User: My starting design is a 72-residue minibinder against a bacterial response regulator receiver domain protein. How does it sit?

Target: MDMLQKPKILVVEDEIIVAVNLGQKLKKLGYELVGITSSGEEAIQKAEENHPDLVLMDINIEGNLDGIETAEVLRNRFHTPVIYLTAYADESTLDRARTFRVYRKTF

Starting design: SPPEEAAAEVEEAAEEAEEAAAGGGGPPVNVVIIINIPKQPRKRRIALKVLKVAIPIMIEKARLRELRRQQQ

In silico complex, binder last:
């Protein structure tokens, strides 16, 4: 079936103002926001329930799982693409993300 | 090759976001984008559009955090 459905996006972000702004921009693109969560455990639950097309997340999230561990579960269990965007990444975090393409840019 | 094209698309999205954030003023900040661009065309299109709207928001987040750090 070639019927287009709205892309479903899950946002994982612990700063509420950032998360709300992201959600508003995504809705303006015509995308469905299936959730805004602040923890990896909740993100996995939402992905299982809603099957998002993409997860947008910060690496530094709440809970027992960090963002990299969370993305590995999402990729391995649900095959969901993950975009990380973060204002903070040290070299140990970047090393853990080496299976991804990393772009660092100064603005 | 597809990986090189994906890198160019991410860089273009970042440049557009930098232009959109221009005139904000504030300390220079690093924003880290970590992604494997999907090979499936629909998911790739979604990912790139999401990047273009998300990067300016993350630049603002980074600038605010740096300003707070400098004030301490």
């Amino acid at each position: 079936m070639d019927m287009l459905q709205k892309p479903k996006i899950l946002v994982v972000e612990d700063e509420i103002i950032v998360a709300v702004n992201l959600g508003q921009k995504l809705k303006k693109l015509g995308y469905e926001l299936v959730g805004i969560t602040s923890s990896g455990e909740e993100a996995i639950q939402k992905a299982e329930e809603n099957h998002p097309d993409l997860v947008l997340m910060d690496i530094n999230i709440e809970g027992n799982l960090d963002g990299i561990e969370t993305a590995e579960v999402l990729r391995n269990r649900f095959h969901t693409p993950v975009i990380y965007l973060t204002a903070y990444a040290d070299e140990s975090t970047l090393d853990r993300a080496r299976t991804f393409r990393v772009y660092r840019k100064t603005f | 090759s597809p990986p090189e094209e994906a890198a160019a698309e991410v860089e273009e999205a970042a440049e557009e976001a930098e232009e959109a954030a221009a005139g904000g003023g504030g300390p220079p900040v690093n924003v880290v984008i970590i992604i494997n661009i999907p090979k499936q065309p629909r998911k790739r299109r979604i990912a790139l559009k999401v990047l273009k709207v998300a990067i300016p928001i993350m630049i603002e987040k980074a600038r605010l955090r740096e300003l707070r750090r400098q004030q301490q």

Model: The binder's strand, V29 to I35, forms backbone hydrogen bonds with two target strands, around Y84 to T86 and R101 to F107. Its first helix lies against target Y103, K105 and F107. Its second helix covers a hydrophobic surface that includes target L26, Y31, L54 and I83, then reaches an acidic patch around target E13 and E15. All structures, and all verdicts on whether binding improves, worsens or holds, are computed rather than measured.

User: What does V32T, in the strand, do in the first trial?

Model: Predicted affinity stays about the same. Threonine keeps the backbone hydrogen bond to target T86 and adds some packing against it. It is shaped much like valine, which may explain the tolerance. The starting design remains the current lead.

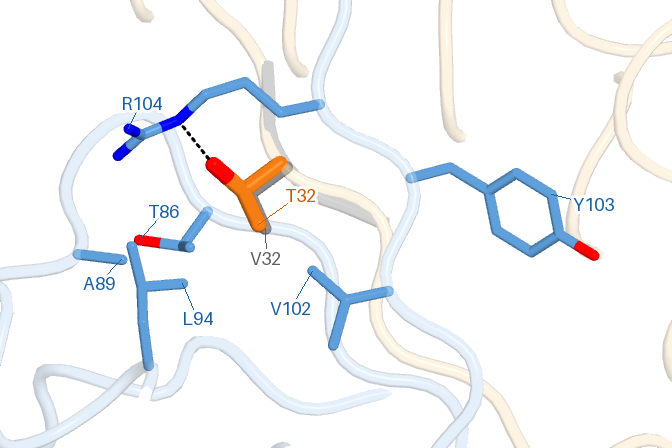
V32T near target T86, A89 and R104, with the old side chain gray, the new one orange and target residues blue. Only one of the repeated predictions is pictured each time, with dashes for its possible hydrogen bonds; only those that persist from model to model count as bonds in the text.

User: What about A47I in the second helix?

Model: This design is predicted to bind better and becomes the current lead. Alanine hardly reaches target L54 and I83, whereas isoleucine rests against I83, probably filling spare hydrophobic space. Elsewhere, binder I34 gains contact with target I68, and binder N36 with target R75.

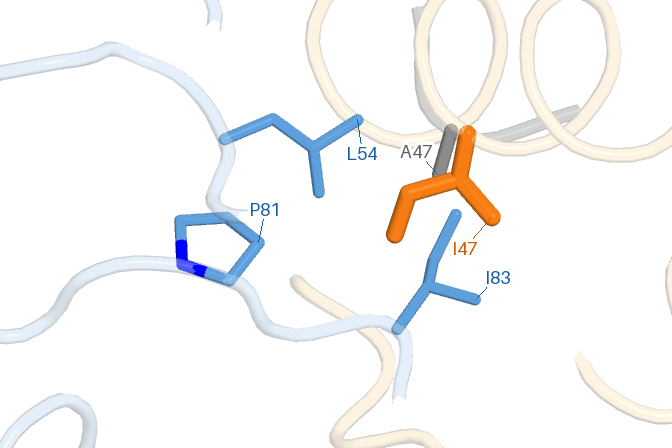
A47I beside target L54, P81 and I83.

User: And V32T again, now on top of A47I?

Model: The two designs are about level by the score, so the current lead stays. Threonine retains the bond to target T86 and the contact with A89, while trading target L94 for R104.

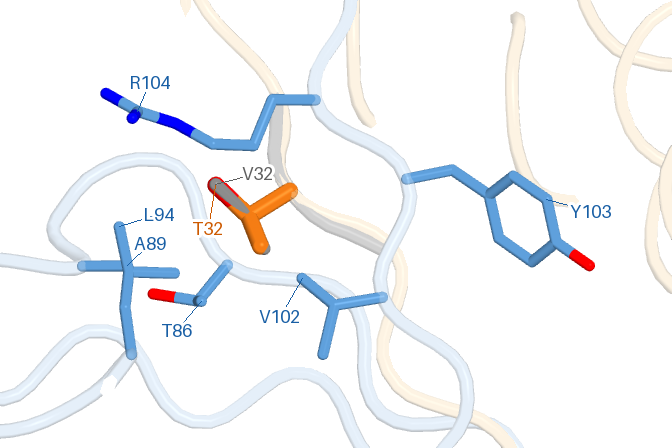
V32T among target T86, A89, L94 and R104.

User: How does E18F+V50I fare, with one change in each helix?

Model: Predicted affinity falls, and the pair is dropped. Phenylalanine keeps the contact with target F107 and adds K105. Binder V50 sits among target L26, Y31, L54, L56 and I83, but isoleucine there loses L54 and I83. The larger side chain may fit that pocket poorly, though either change could be responsible.

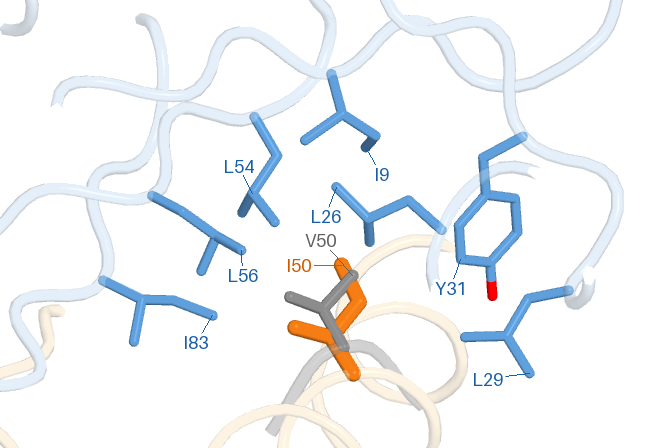
V50I surrounded by target L26, Y31, L54, L56 and I83.

User: What happens with V10A+N36Q, in the first helix and the loop after the strand?

Model: It is predicted to bind far more weakly and is set aside. Alanine still touches target Y103, as valine does. Binder N36 hydrogen-bonds to the backbone of target T80 and V82 and lies against R75, P81 and F100, while glutamine keeps only F100. Its extra length plausibly misplaces the amide, but V10A may share the blame.

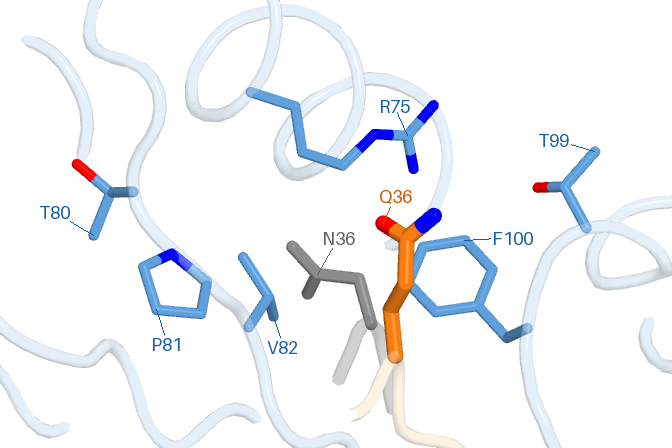
N36Q near target R75, T80, P81, V82 and F100.

User: And I35G, at the end of the strand?

Model: This variant is inferior by the score, so isoleucine stays. The backbone hydrogen bond to target R101 survives, but the packing against target I83 disappears. Glycine also makes a strand more flexible, so the cost probably reflects both lost hydrophobic contact and a looser backbone.

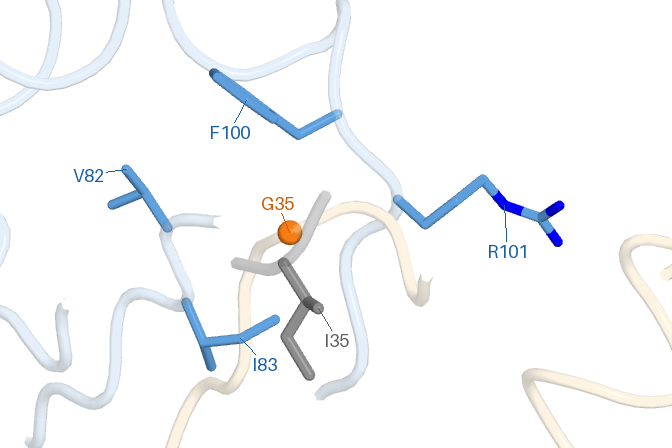
I35G beside target I83 and R101.

User: What does I46K do in the second helix?

Model: Predicted affinity falls sharply, and the change is discarded. Isoleucine nestles against target P7, Y31 and L54. Lysine gives up that packing and makes only a hydrogen bond from its backbone to Y31. A charged, flexible side chain seems a poor match for this nonpolar patch.

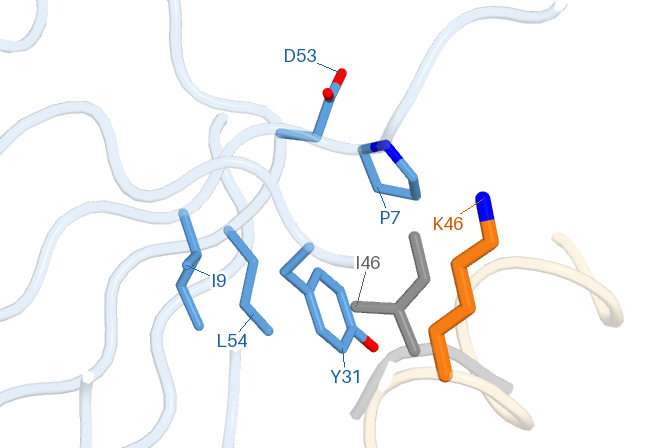
I46K near target P7, Y31 and L54.

User: How about V32T+I55L, in the strand and second helix?

Model: The pair is predicted to bind more tightly, and both changes join A47I in the current lead. Leucine keeps isoleucine's contact with target F107 and also reaches L85, while threonine again swaps target L94 for R104. Since V32T alone makes little difference on the same background, I55L is the likely source of the gain, perhaps because leucine's branching fits better here.

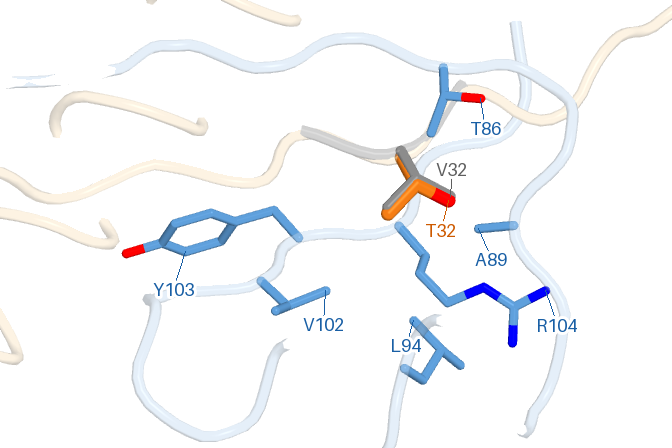
V32T with target T86, A89, L94 and R104.

User: What comes of E18R+L55T, across the two helices?

Model: It is predicted to bind worse and is not kept. Arginine stays against target F107 and adds a hydrogen bond to the backbone of T106. Threonine also touches F107, but loses leucine's contact with target L85. A small polar residue may suit that hydrophobic spot less well, although this trial cannot separate the two changes.

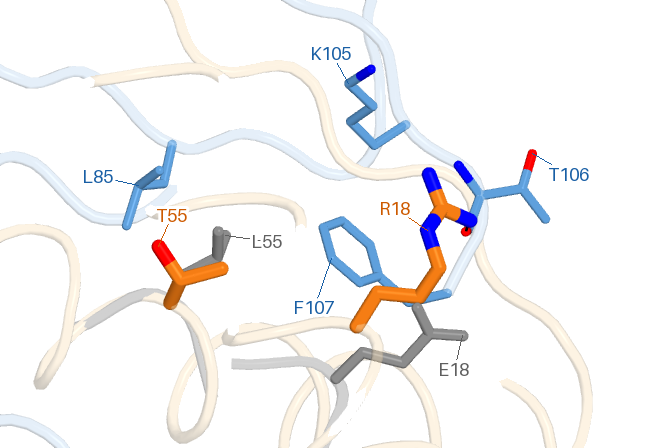
E18R+L55T around target L85, T106 and F107.

User: And K43L, early in the second helix?

Model: Predicted binding is essentially unchanged, and the current lead stands. Lysine has no consistent target partner here, and leucine only grazes target D53. Added hydrophobicity presumably offers little when there is so little to bury it against.

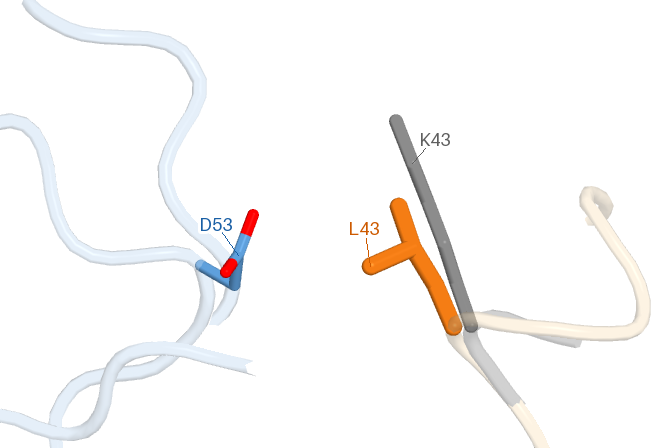
K43L near target D53.

User: What about I35R+L51A, in the strand and second helix?

Model: This design is far inferior by the score, so neither change is kept. Binder I35 touches target I83, R101 and Y103 and pairs with the R101 backbone. Arginine loses all of that and lies against target F100 instead. Alanine at binder position 51 also gives up I83. Uncovering I83 and disturbing the strand pairing probably both hurt, in unknown proportions.

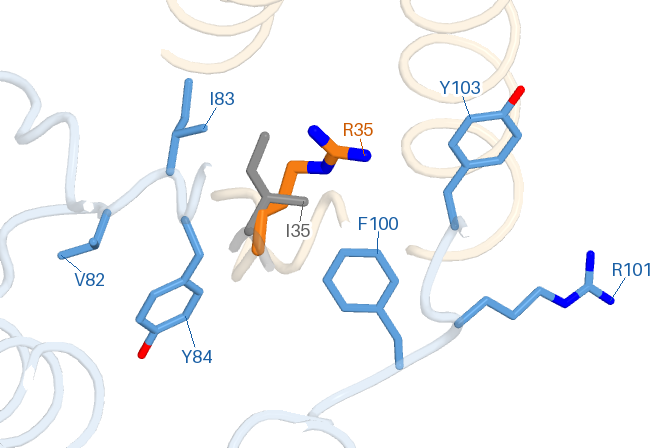
I35R among target I83, F100, R101 and Y103.

User: How does the strand take T32R+I34F?

Model: Predicted affinity holds roughly steady, leaving the current lead in place. Both positions keep their backbone bonds and packing partners. Phenylalanine adds target T86 and T93, while arginine brings its positive charge close to target R104. Extra packing might offset repulsion, or both changes might simply matter little.

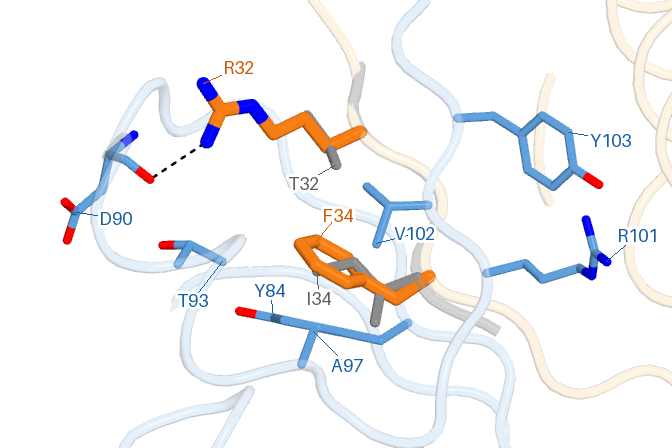
T32R+I34F near target Y84, T93, A97 and V102.

User: And A14L+R65L, one in each helix?

Model: It is predicted to bind about as well and is not adopted. At binder position 14, leucine keeps target K105 and exchanges F107 for Y103. At position 65, it loses arginine's salt bridges to target D14 and E15, and only brushes E15 and N60. Those bridges appear dispensable, unless A14L compensates.

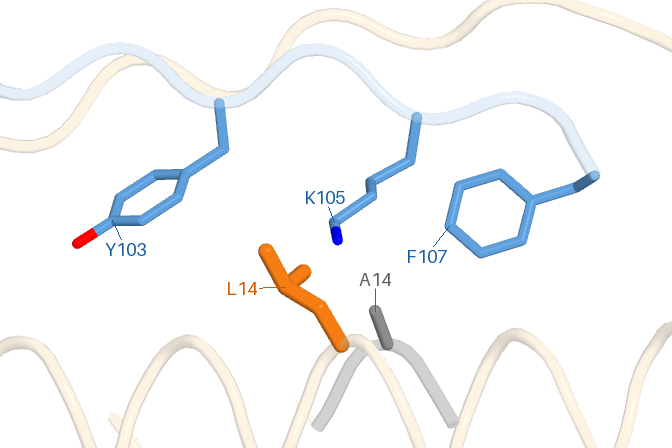
A14L beside target Y103, K105 and F107.

User: What does I33K do in the middle of the strand?

Model: The design is predicted to bind more weakly, so I33 stays. Lysine retains the contacts with target L85 and Y103 and even adds a hydrogen bond to the Y103 backbone, so the local contacts do not explain the loss. Partly burying a charge may be costly, and binder E11 also loses its salt bridge to target K105.

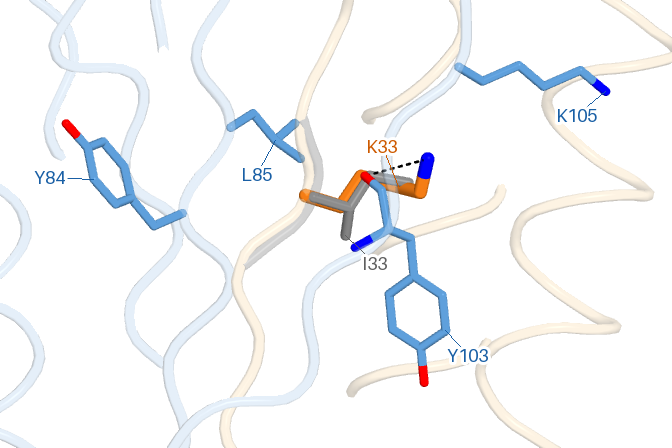
I33K near target L85, Y103 and K105.

User: How about I35V+I37L, where the strand runs into the loop?

Model: Predicted affinity rises, making this the current lead. Valine keeps the packing against target I83 and Y103 and the backbone bond to R101, though it no longer packs against R101. Binder I37 only skims R101, and leucine has no lasting contact. Between them, binder N36 gains hydrogen bonds to the backbone of target T99 and R101 while losing its pairing with V82. A loop adjustment may be the benefit, but neither change can be credited alone.

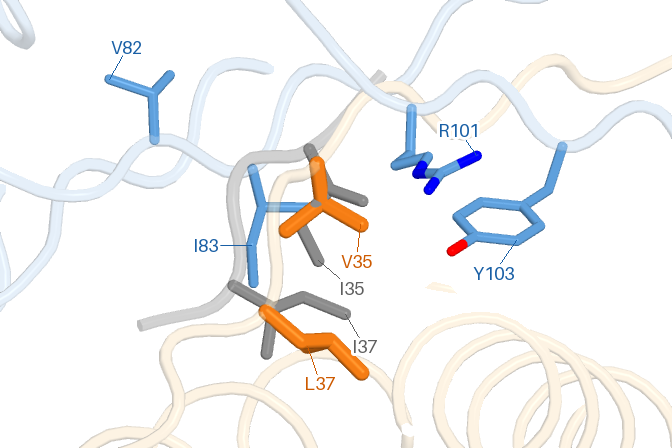
I35V+I37L beside target V82, I83, R101 and Y103.

User: What happens with V31E+V53M, in the strand and second helix?

Model: It is predicted to bind far worse and is dropped. Glutamate preserves valine's backbone bond to target K105 and its contact with F107. Methionine keeps target K25 and L29 and adds L22 and L26. These contacts offer no clear cause, though a charge beside F107 or crowding by methionine could contribute.

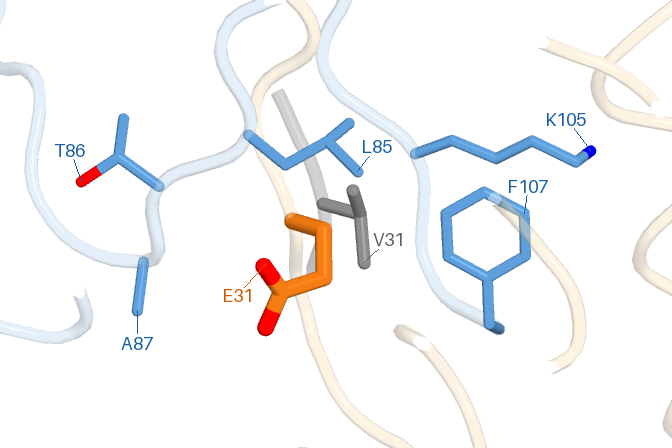
V31E near target L85, K105 and F107.

User: And T32S+R65D, also in the strand and second helix?

Model: There is little difference by the score, and the current lead is retained. Serine keeps the backbone bond to target T86 and touches L94 in place of A89 and R104. Aspartate, like arginine, hydrogen-bonds to target Y88, but loses the packing there and sits near the like-charged target E15. Both positions seem fairly tolerant.

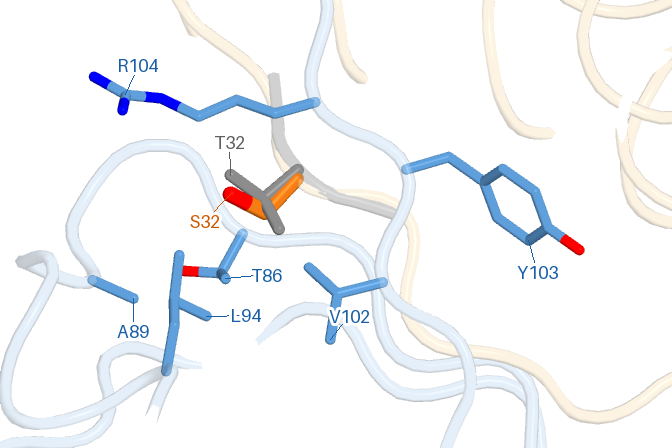
T32S among target T86, A89, L94 and R104.

User: What about E18S in the first helix?

Model: Predicted affinity falls, so glutamate stays. Both side chains touch target F107, which leaves the cause unclear. Serine favors helices less than glutamate does, but both earlier trials replacing E18, each with a second change, also lose ground. The negative charge may therefore be useful near target K105.

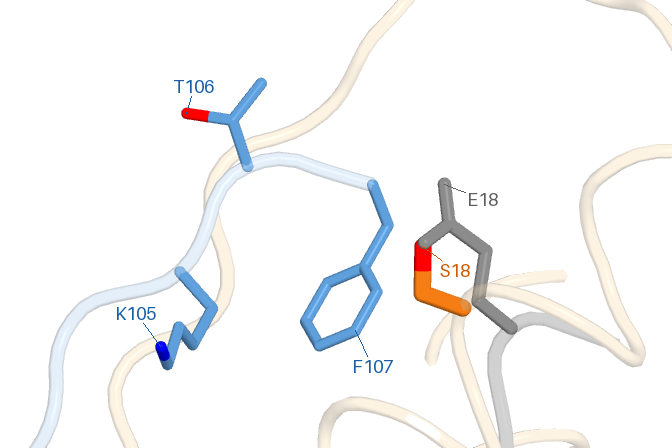
E18S beside target K105, T106 and F107.

User: Which design comes out best overall?

Model: The one carrying V32T+I35V+I37L+A47I+I55L. It is predicted to bind far better than the starting design, and its interface is modelled with confidence.

Final design: SPPEEAAAEVEEAAEEAEEAAAGGGGPPVNVTIIVNLPKQPRKRRIILKVLKVALPIMIEKARLRELRRQQQ

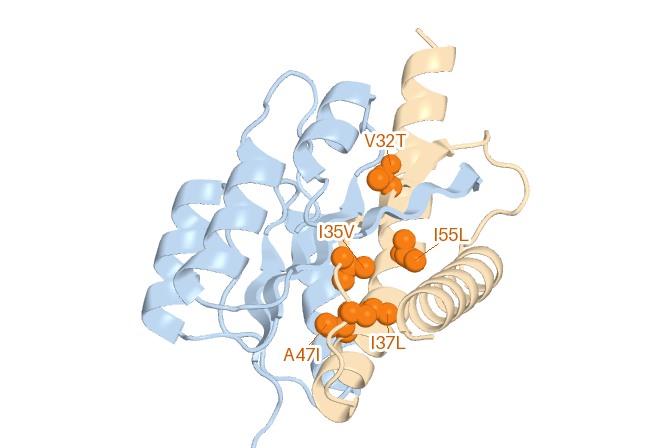
The whole final complex, with the target pale blue, the binder pale orange and side chains that differ from the start as orange spheres.

User: So what does this target want from a binder?

Model: The predictions favor a backbone-paired strand with hydrophobic side chains: binder V31 against target F107, I33 against L85 and Y103, I34 against Y84 and F100, and valine or isoleucine at 35 against I83. Just beyond it, asparagine at binder position 36 appears well suited to bonding with the target backbone. In the first helix, they favor keeping E18.

Along the second helix, they favor well-fitted aliphatic residues: binder I46 against target P7 and Y31, I47 and L51 against I83, V50 in the pocket around L54, and L55 against L85. Binder K61 meets the target's acidic patch, though no trial tests it. Binder positions 32, 43 and 65 look more forgiving.

The predictions argue against lysine at binder positions 33 and 46, glycine at 35 and serine at 18. From paired changes, and so less surely, they also argue against a charge at 31 or 35 and larger residues at 36, 50 or 53. A side chain's fit and chemistry seem to matter more than simply adding contacts.